Substitutions in an antibody Fv against an MGS-like domain-containing protein

Target, an MGS-like domain-containing protein from Nostocales: MIAQKNIVLIAHESKKLELADFVNQHQEFFSQSLTVAWPSISEVLHQQAGIAISQQIPAATSGGYQTINSLVNSGNILAVIFLRDFLIPQPGQANEEALLRSCNINQVLLATNLPTAEAIVHYIKHLLEHQ

Starting Fv, with heavy (H:) and light (L:) chains each numbered sequentially: VH: QVQLQQSGSELVRPGASVKLSCKASGYTFTDYLMHWVKQRPGQGLEWIGTINPGNGNPYYDEKFKNKATLTVDTSSSTAFMQLSSLTSEDSAVYFCTRTPILLKSSDAAPYWGQGTLVTVSA VL: QAVVTQESALTTSPGETVTLTCRSSTGAVGLVYSANWVQEKPDHFFTGLIGDTINRNPGVPARFSGSLIGHKAALTITGAQTEDESVYFCALQLLSVLVFGGGTKLTVL

Predicted starting complex, target first:
């Protein structure tokens, strides 16, 4: 079992450009981080933020949530940034709630909106840059 | 068996540049991060930077950001570190060492190169 | 940057159990950091012992083990031998960054 910590970057389809803009605003940090994303996010991060992710996982509809859940439960994830669209019904809500539950149980940093994502990035930068 | 074979010692003049190499064998080069580490006599270990061979992305400690340049050649399974504008403070032994990449690496076993001595002398 | 603290020196005797620890000023090992342990032998020869906090490297004697004690990484030598006398470094990893402790000089008398 590999215990190295990674950052998961995912979003609902309607939020993927917003996630890419956020990642681009922190481009130096994310380009040097260990990152995990599914294909639609990996593509938009490459195209819009110039970021090559460290590891791609299956699409949300092909077991992506289960893969992330497994990584969270095995201690491999430091933070999950999951920009959710709360205004559009989501057919995979049960899978999403299971992921959020796993993050809380395993004490993984979790952001489902941009202000919380900013706080997580700031916190991790502080850990790396401690005076 | 996993091996990190580093290039031979270097004797260089102040102001010059040097390029050190670290050739990996016995594992899939792009499945592991490669780190570079400095050790001066009587000093501890200093992390210089890390490169992900799969995407070529380097990350540097702030102290070394304008000193070191990390690259890889995946076709030869070799990592490189160029040190520029050398001074006597750069005289040290330099090591390469690996750590795993999630979902790519088969194990977490740490391996170190044998070190490359760099001596900067007028 | 984080400060990583190790005991500067420890003394033990052959056959005794000794534990070296490693902590960060900024976060818990296990939750934030993972730990690697490396042994420095004469002439700058480094041998990896433990990866990802608990995983013993192939060929490393079974008397070496890695663990967590509270928020610290621990390297335990169960039944220390005279050849275990050396300097042991801990490296804490956060994302792609390594931060080294100052090293522990272990003396086996």
């Amino acid at each position: 079992m590999i215990a190295q910590k990674n950052i998961v970057l995912i979003a609902h389809e309607s939020k993927k450009l917003e996630l890419a803009d956020f990642v681009n605003q922190h481009q130096e940090f994310f380009s040097q981080s260990l990152t995990v994303a599914w294909p639609s996010i990996s593509e938009v991060l490459h195209q819009q933020a110039g970021i090559a992710i460290s590891q791609q996982i299956p699409a949300a509809t092909s077991g992506g949530y289960q893969t992330i859940n497994s990584l969270v439960n095995s201690g491999n994830i430091l933070a999950v940034i999951f920009l959710r669209d709360f205004l559009i019904p989501q057919p995979g809500q049960a899978n999403e709630e299971a992921l959020l539950r796993s993050c809380n149980i395993n004490q993984v940093l979790l952001a489902t909106n941009l202000p919380t994502a900013e706080a997580i990035v700031h916190y991790i930068k502080h850990l790396l840059e401690h005076q | 068996q996993v091996q990190l074979q580093q290039s031979g010692s270097e004797l260089v003049r102040p102001g010059a540049s040097v390029k050190l190499s670290c050739k990996a064998s016995g594992y899939t080069f792009t499945d592991y991060l490669m780190h570079w580490v400095k050790q001066r006599p009587g000093q501890g270990l200093e992390w210089i930077g890390t490169i992900n061979p799969g995407n070529g992305n380097p990350y540097y400690d702030e102290k070394f950001k304008n000193k070191a340049t990390l690259t890889v050649d995946t076709s030869s399974s070799t990592a490189f570190m160029q040190l520029s504008s050398l001074t006597s403070e750069d005289s040290a032994v330099y090591f390469c060492t690996r750590t795993p990449i999630l979902l790519k690496s088969s194990d977490a076993a740490p391996y170190w190169g044998q070190g490359t001595l760099v001596t900067v002398s007028a | 940057q984080a400060v990583v603290t190790q005991e500067s020196a420890l003394t033990t005797s052959p056959g005794e159990t000794v534990t070296l620890t490693c902590r960060s000023s900024t976060g818990a090992v296990g939750l934030v950091y993972s730990a690697n342990w490396v042994q420095e032998k004469p002439d700058h020869f480094f041998t990896g012992l433990i990866g990802d906090t608990i995983n013993r490297n192939p060929g490393v004697p079974a008397r070496f083990s890695g663990s967590l004690i509270g928020h610290k990484a621990a390297l335990t030598i169960t039944g220390a031998q005279t050849e275990d006398e050396s300097v042991y470094f801990c490296a804490l990893q956060l994302l792609s960054v390594l931060v080294f402790g100052g090293g522990t000089k272990l003396t086996v008398l």

All structures are computed, and the binding effects are predicted from them rather than measured.

1. The starting Fv, as first template, receives H:Tyr59 to Asp and L:Leu94 to Tyr. H:Tyr59 rests on target Gln32, and L:Leu94 on target Leu127 and Leu128. Against this baseline, the pair sharply lowers predicted affinity. No reliable pose emerges; tyrosine may crowd the target's leucines.

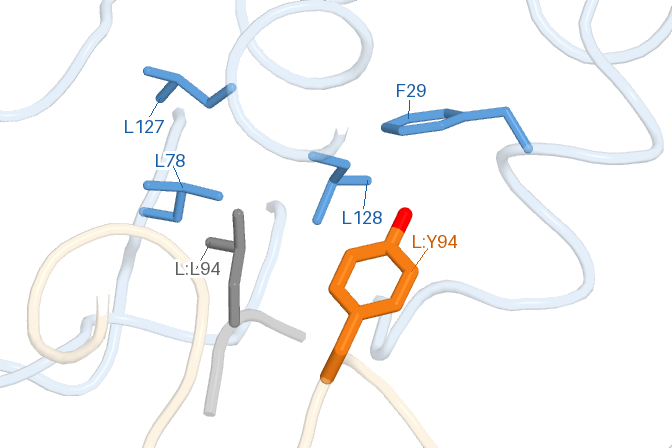
L:Leu94 to Tyr (old side chain gray, new orange) is shown with target Leu78, Leu127 and Leu128 (blue). Throughout, dashed lines are the polar contacts of just the one model drawn; the text counts only contacts that most of the models share.

2. H:Leu102 to Gln and L:Leu31 to Phe replace leucines contacting target Asn6, Leu71 and Asn76, and target Gln107, respectively. With both, engagement will likely be impaired. L:Phe31 keeps its partner, but H:Gln102 only grazes target Gln55, suggesting a cost in nonpolar packing.

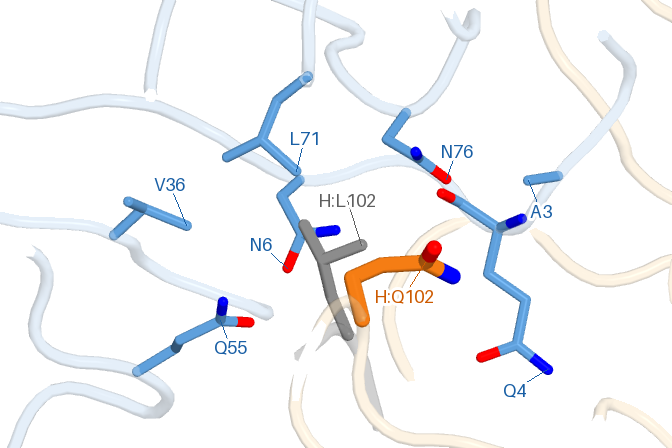
H:Leu102 to Gln is shown with target Asn6, Gln55, Leu71 and Asn76.

3. H:Leu102 to His, L:Tyr33 to His and L:Leu94 to Trp alter two packed leucines and a tyrosine that brushes target Leu127. This variant is greatly impaired in predicted binding. It cannot be placed confidently, so contacts offer no explanation.

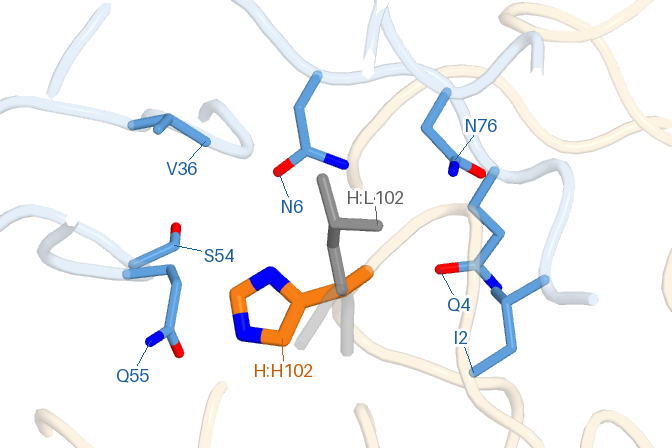
H:Leu102 to His is overlaid on the template's pose near target Asn6 and Asn76.

4. H:Thr99 to Val accompanies L:Asp52 to Gly. The threonine skims target Gln4; the aspartate contacts target Ile2 and Ala3, hydrogen-bonding to the latter's backbone. The substitutions leave predicted binding essentially as it was. Both new residues touch only lightly, so the aspartate's contacts appear dispensable here. Neither substitution is kept.

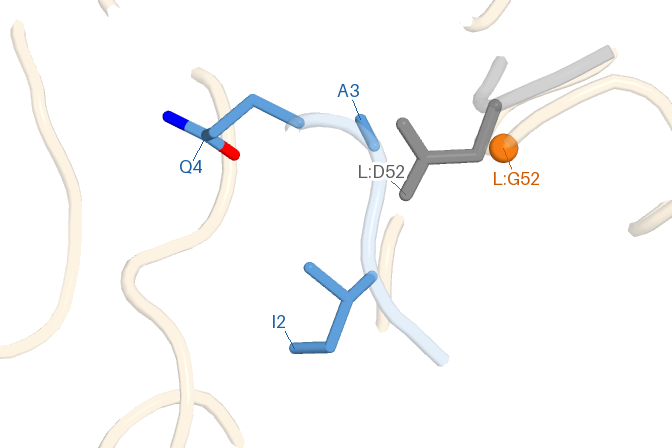
L:Asp52 to Gly is shown with target Ile2, Ala3 and Gln4.

5. L:Gly30 to Leu accompanies L:Leu95 to Ile. The glycine's backbone hydrogen-bonds to target Lys5, while L:Leu95 sits against target Ile7, Phe29 and Leu78. The variant is predicted to bind far worse. No dependable pose results; lost glycine flexibility or isoleucine's branching could be responsible.

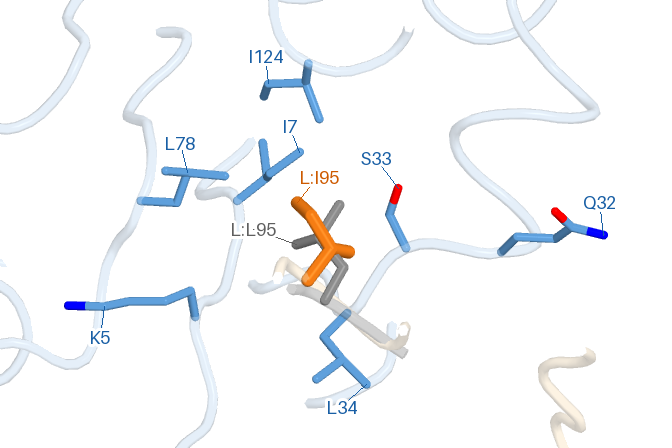
L:Leu95 to Ile is shown with target Ile7, Leu78 and Ile124.

6. H:Asn57 to Gln and L:Ser96 to Arg lengthen residues that hydrogen-bond to the target backbone at Ser31 and Gln32, respectively. Relative to the template, they lower predicted affinity. L:Arg96 contacts target Gln32 and Leu34 and bonds to the Ser33 backbone, but H:Gln57 hardly reaches Ser31, and H:Asn55 loses its bond to target Ala52. Shorter side chains may fit this stretch better.

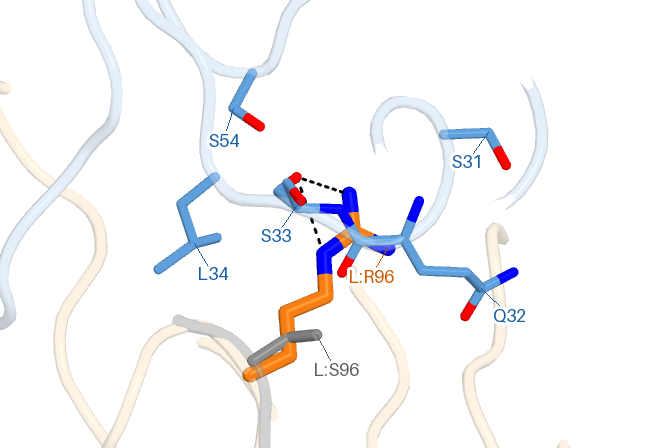
L:Ser96 to Arg is shown with target Gln32, Ser33 and Leu34.

7. H:Leu102 to Glu and L:Ser96 to Gln revisit the sites facing target Leu71 and Gln32. If the binder takes both, engagement is expected to suffer severely. H:Glu102 hydrogen-bonds to target Asn76 but leaves Asn6 and Leu71; L:Gln96 trades its backbone bond for packing against target Ser33 and Leu34. The gains apparently do not repay the losses.

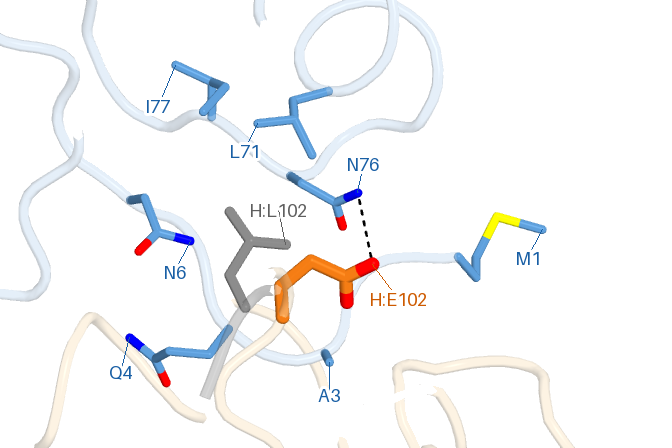
H:Leu102 to Glu is shown with target Asn6, Leu71 and Asn76.

8. This variant combines H:Asp31 to Asn, H:Leu102 to Ile and H:Leu103 to Glu. H:Asp31 has no steady partner; both leucines meet target Leu71, and H:Leu103 also meets target Gln55. The binder is greatly impaired in computed binding. H:Ile102 retains its packing and adds target Ile2, while H:Glu103 hydrogen-bonds to Gln55. Its charge beside nonpolar Leu71 is a plausible liability.

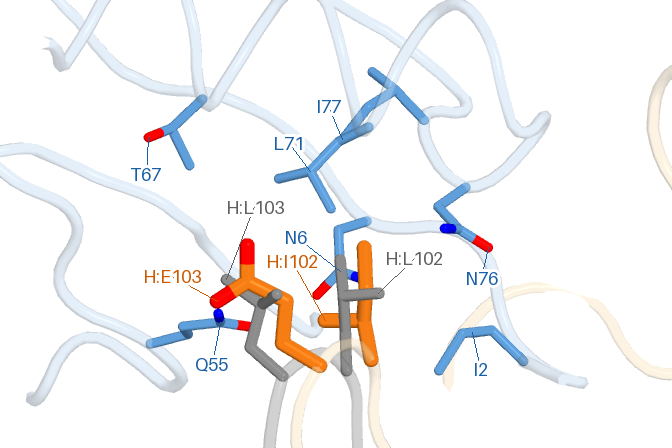
H:Leu102 to Ile and H:Leu103 to Glu are shown with target Gln55, Leu71 and Asn76.

9. H:Lys104 to Asn and L:Leu31 to Asn replace residues lying against target Gln55 and Gln107, respectively. Their predicted effect is to reduce binding. H:Asn104 loses steady contact and L:Asn31 makes only glancing ones, so reduced packing is the likely cause.

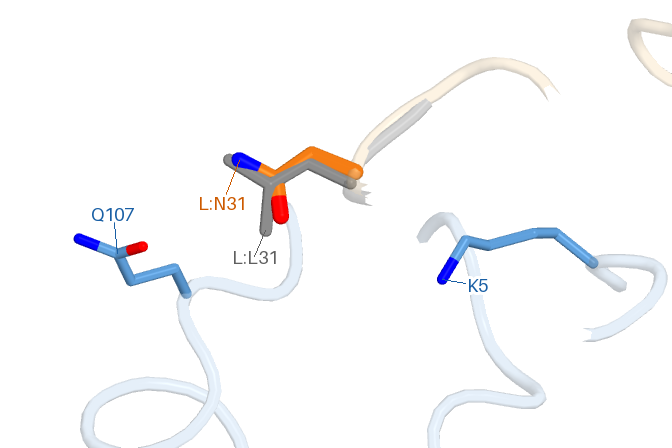
L:Leu31 to Asn is shown with target Lys5 and Gln107.

10. L:Asp52 to Met and L:Leu94 to Phe change the partners of target Ile2 and Ala3, and of target Leu127 and Leu128. Modelled binding is far worse. The pose is uncertain, as with the earlier aromatic replacements of L:Leu94.

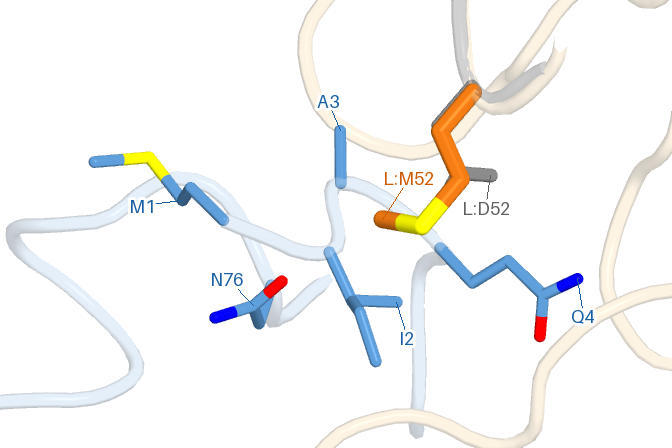
L:Asp52 to Met is overlaid on the template's pose near target Ile2 and Ala3.

11. H:Pro100 to Asp, L:Leu31 to Arg and L:Ser96 to Gly affect contacts with target Ile2 and Gln4, with Gln107, and with Gln32, respectively. Predicted affinity stays near baseline, and the template is retained. L:Arg31 and L:Gly96 make scant contact. New hydrogen bonds, from H:Asp100 to target Gln4 and L:Thr53 to target Ile2, may compensate.

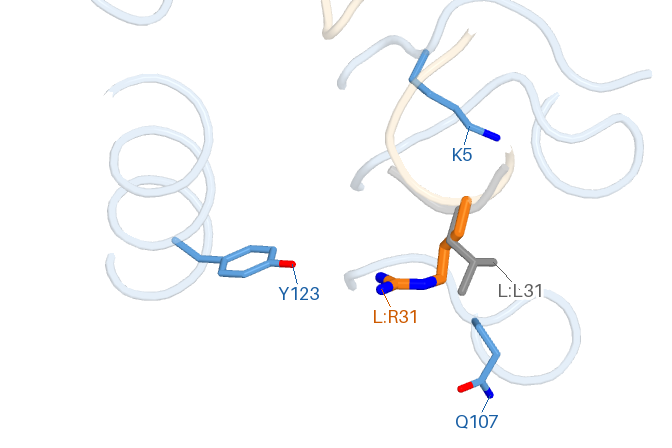
L:Leu31 to Arg is shown with target Lys5, Gln107 and Tyr123.

12. H:Asn52 to Tyr and L:Leu94 to Tyr replace a light contact with target Ser54 and the packing against target Leu127 and Leu128. Engagement will likely be severely impaired. Again no pose is trustworthy, implicating rings in place of L:Leu94, although that change is never isolated.

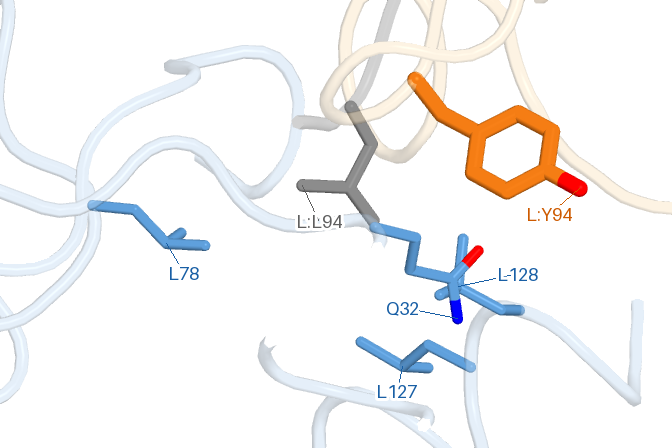
L:Leu94 to Tyr is shown with target Gln32, Leu127 and Leu128.

13. H:Asn55 to Tyr and H:Leu103 to Thr alter the partners of target Ala52, and of target Gln55 and Leu71. Carrying both, the binder is improved in predicted binding and becomes the template. The pose shifts: H:Tyr55 lies along target Ala52 through Ser54, hydrogen-bonding to their backbone at Ile53 and Ser54. H:Thr103 meets target Ala3, and the binder backbone gains bonds to target Lys5, Asn6 and Asn76. The benefit may come from this reseating.

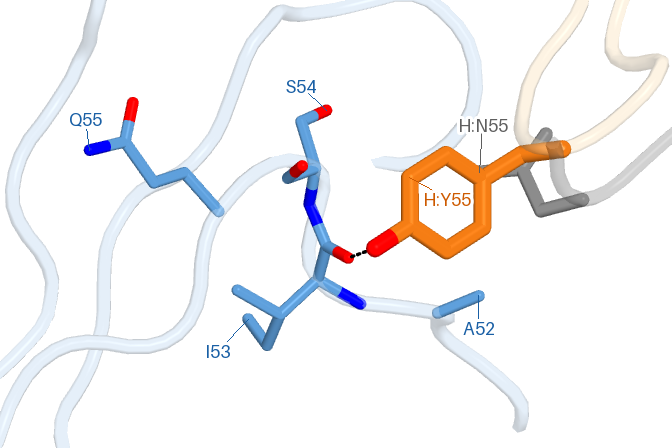
H:Asn55 to Tyr is shown with target Ala52, Ile53 and Ser54.

14. L:Val32 to Tyr accompanies L:Ser34 to Tyr. The valine contacts target Leu78 and Leu127; the serine brushes the target's N-terminal segment. Together the substitutions reduce predicted binding. L:Tyr32 adds target Tyr123 and L:Tyr34 hydrogen-bonds to target Gln4, but backbone bonds to Gln4 and Lys5 rearrange, perhaps through crowding.

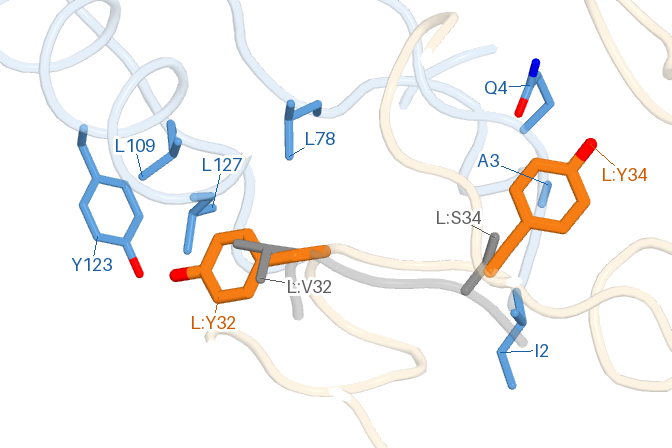
L:Val32 to Tyr and L:Ser34 to Tyr are shown with target Gln4, Tyr123 and Leu127.

15. L:Thr26 to Tyr, L:Val32 to Tyr and L:Val97 to Tyr enlarge residues touching target His130, Leu127 and Leu128, respectively. This variant is expected to bind far worse. Each ring reaches additional residues, but the pose moves and the template's salt bridge between L:Asp52 and target Lys5 breaks. Bulk probably displaces a better fit.

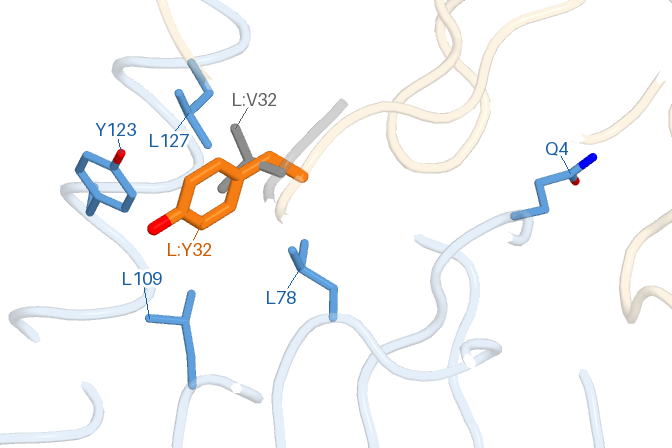
L:Val32 to Tyr is shown with target Leu109, Tyr123 and Leu127.

16. H:Tyr59 to Phe accompanies H:Leu102 to Ile. The tyrosine rests on target Gln32; the leucine now touches target Gln55, Leu71 and Asn76. The pair raises predicted affinity above the template's and is carried forward. The partners are unchanged, so contacts do not explain the gain.

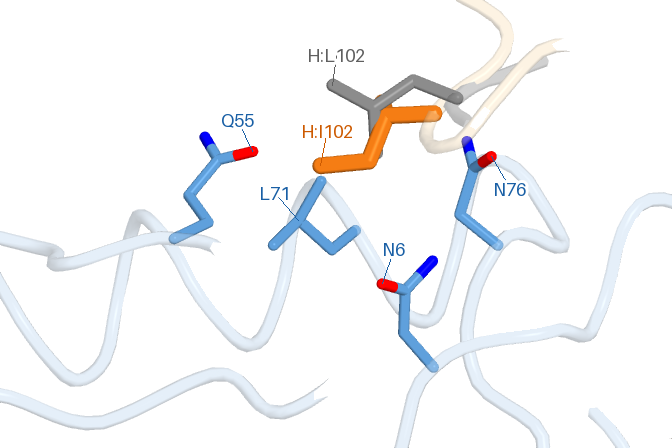
H:Leu102 to Ile is shown with target Gln55, Leu71 and Asn76.

17. The reversion H:Tyr55 to Asn joins L:Tyr33 to Phe and L:Leu95 to Met. H:Tyr55 covers target Ala52 through Ser54, the L:Tyr33 backbone bonds to target Gln4, and L:Leu95 contacts target Ile7, Phe29, Leu78 and Ile124. Engagement will likely be enhanced, and all three are kept. H:Asn55 bonds only to Ala52 and L:Phe33 touches lightly, while L:Met95 retains its partners and adds target Ser33. Flexible methionine may fill this hydrophobic site better, though its contribution is not isolated.

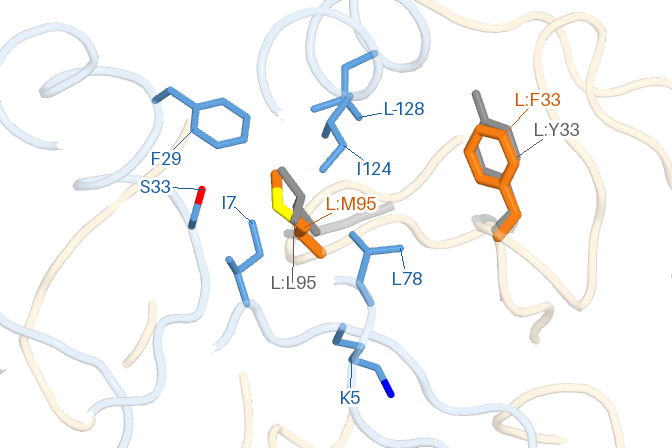
L:Leu95 to Met and L:Tyr33 to Phe are shown with target Ile7, Phe29, Leu78 and Ile124.

Variant 17 is the best overall, with a confidently modelled interface and far better predicted binding than the start. It carries H:Tyr59 to Phe, H:Leu102 to Ile, H:Leu103 to Thr, L:Tyr33 to Phe and L:Leu95 to Met.

Final Fv: VH: QVQLQQSGSELVRPGASVKLSCKASGYTFTDYLMHWVKQRPGQGLEWIGTINPGNGNPFYDEKFKNKATLTVDTSSSTAFMQLSSLTSEDSAVYFCTRTPIITKSSDAAPYWGQGTLVTVSA VL: QAVVTQESALTTSPGETVTLTCRSSTGAVGLVFSANWVQEKPDHFFTGLIGDTINRNPGVPARFSGSLIGHKAALTITGAQTEDESVYFCALQLMSVLVFGGGTKLTVL

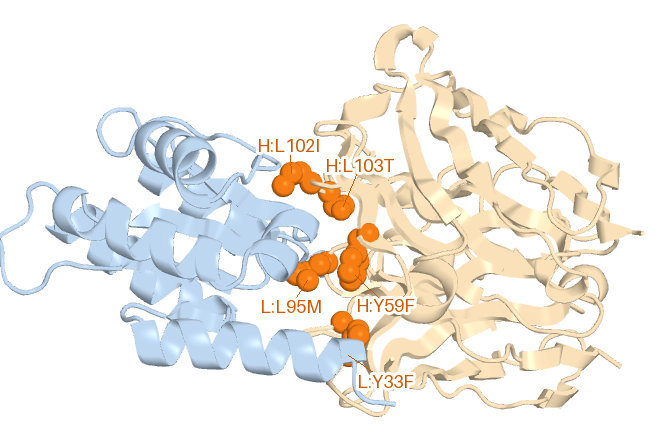
The final complex shows the target in pale blue, the binder in pale orange and side chains differing from the start as orange spheres.

The predictions favor nonaromatic, hydrophobic side chains on the target's nonpolar surface: L:Met95 against target Ile7, Phe29, Leu78 and Ile124, with L:Val32, L:Leu94 and L:Val97 around target Leu127 and Leu128. In the heavy chain, they favor aliphatic H:Ile102 against target Leu71 and Asn76, small, neutral H:Thr103 beside it, and H:Phe59 on target Gln32. Short polar residues (H:Asn55, H:Asn57 and L:Ser96) suit the target's exposed backbone, although tyrosine is also accommodated in place of H:Asn55.

The predictions disfavor rings replacing L:Leu94 or L:Val32, polar replacements for H:Leu102, and negative charge near target Leu71. Because every variant combines substitutions, each positional preference remains an inference.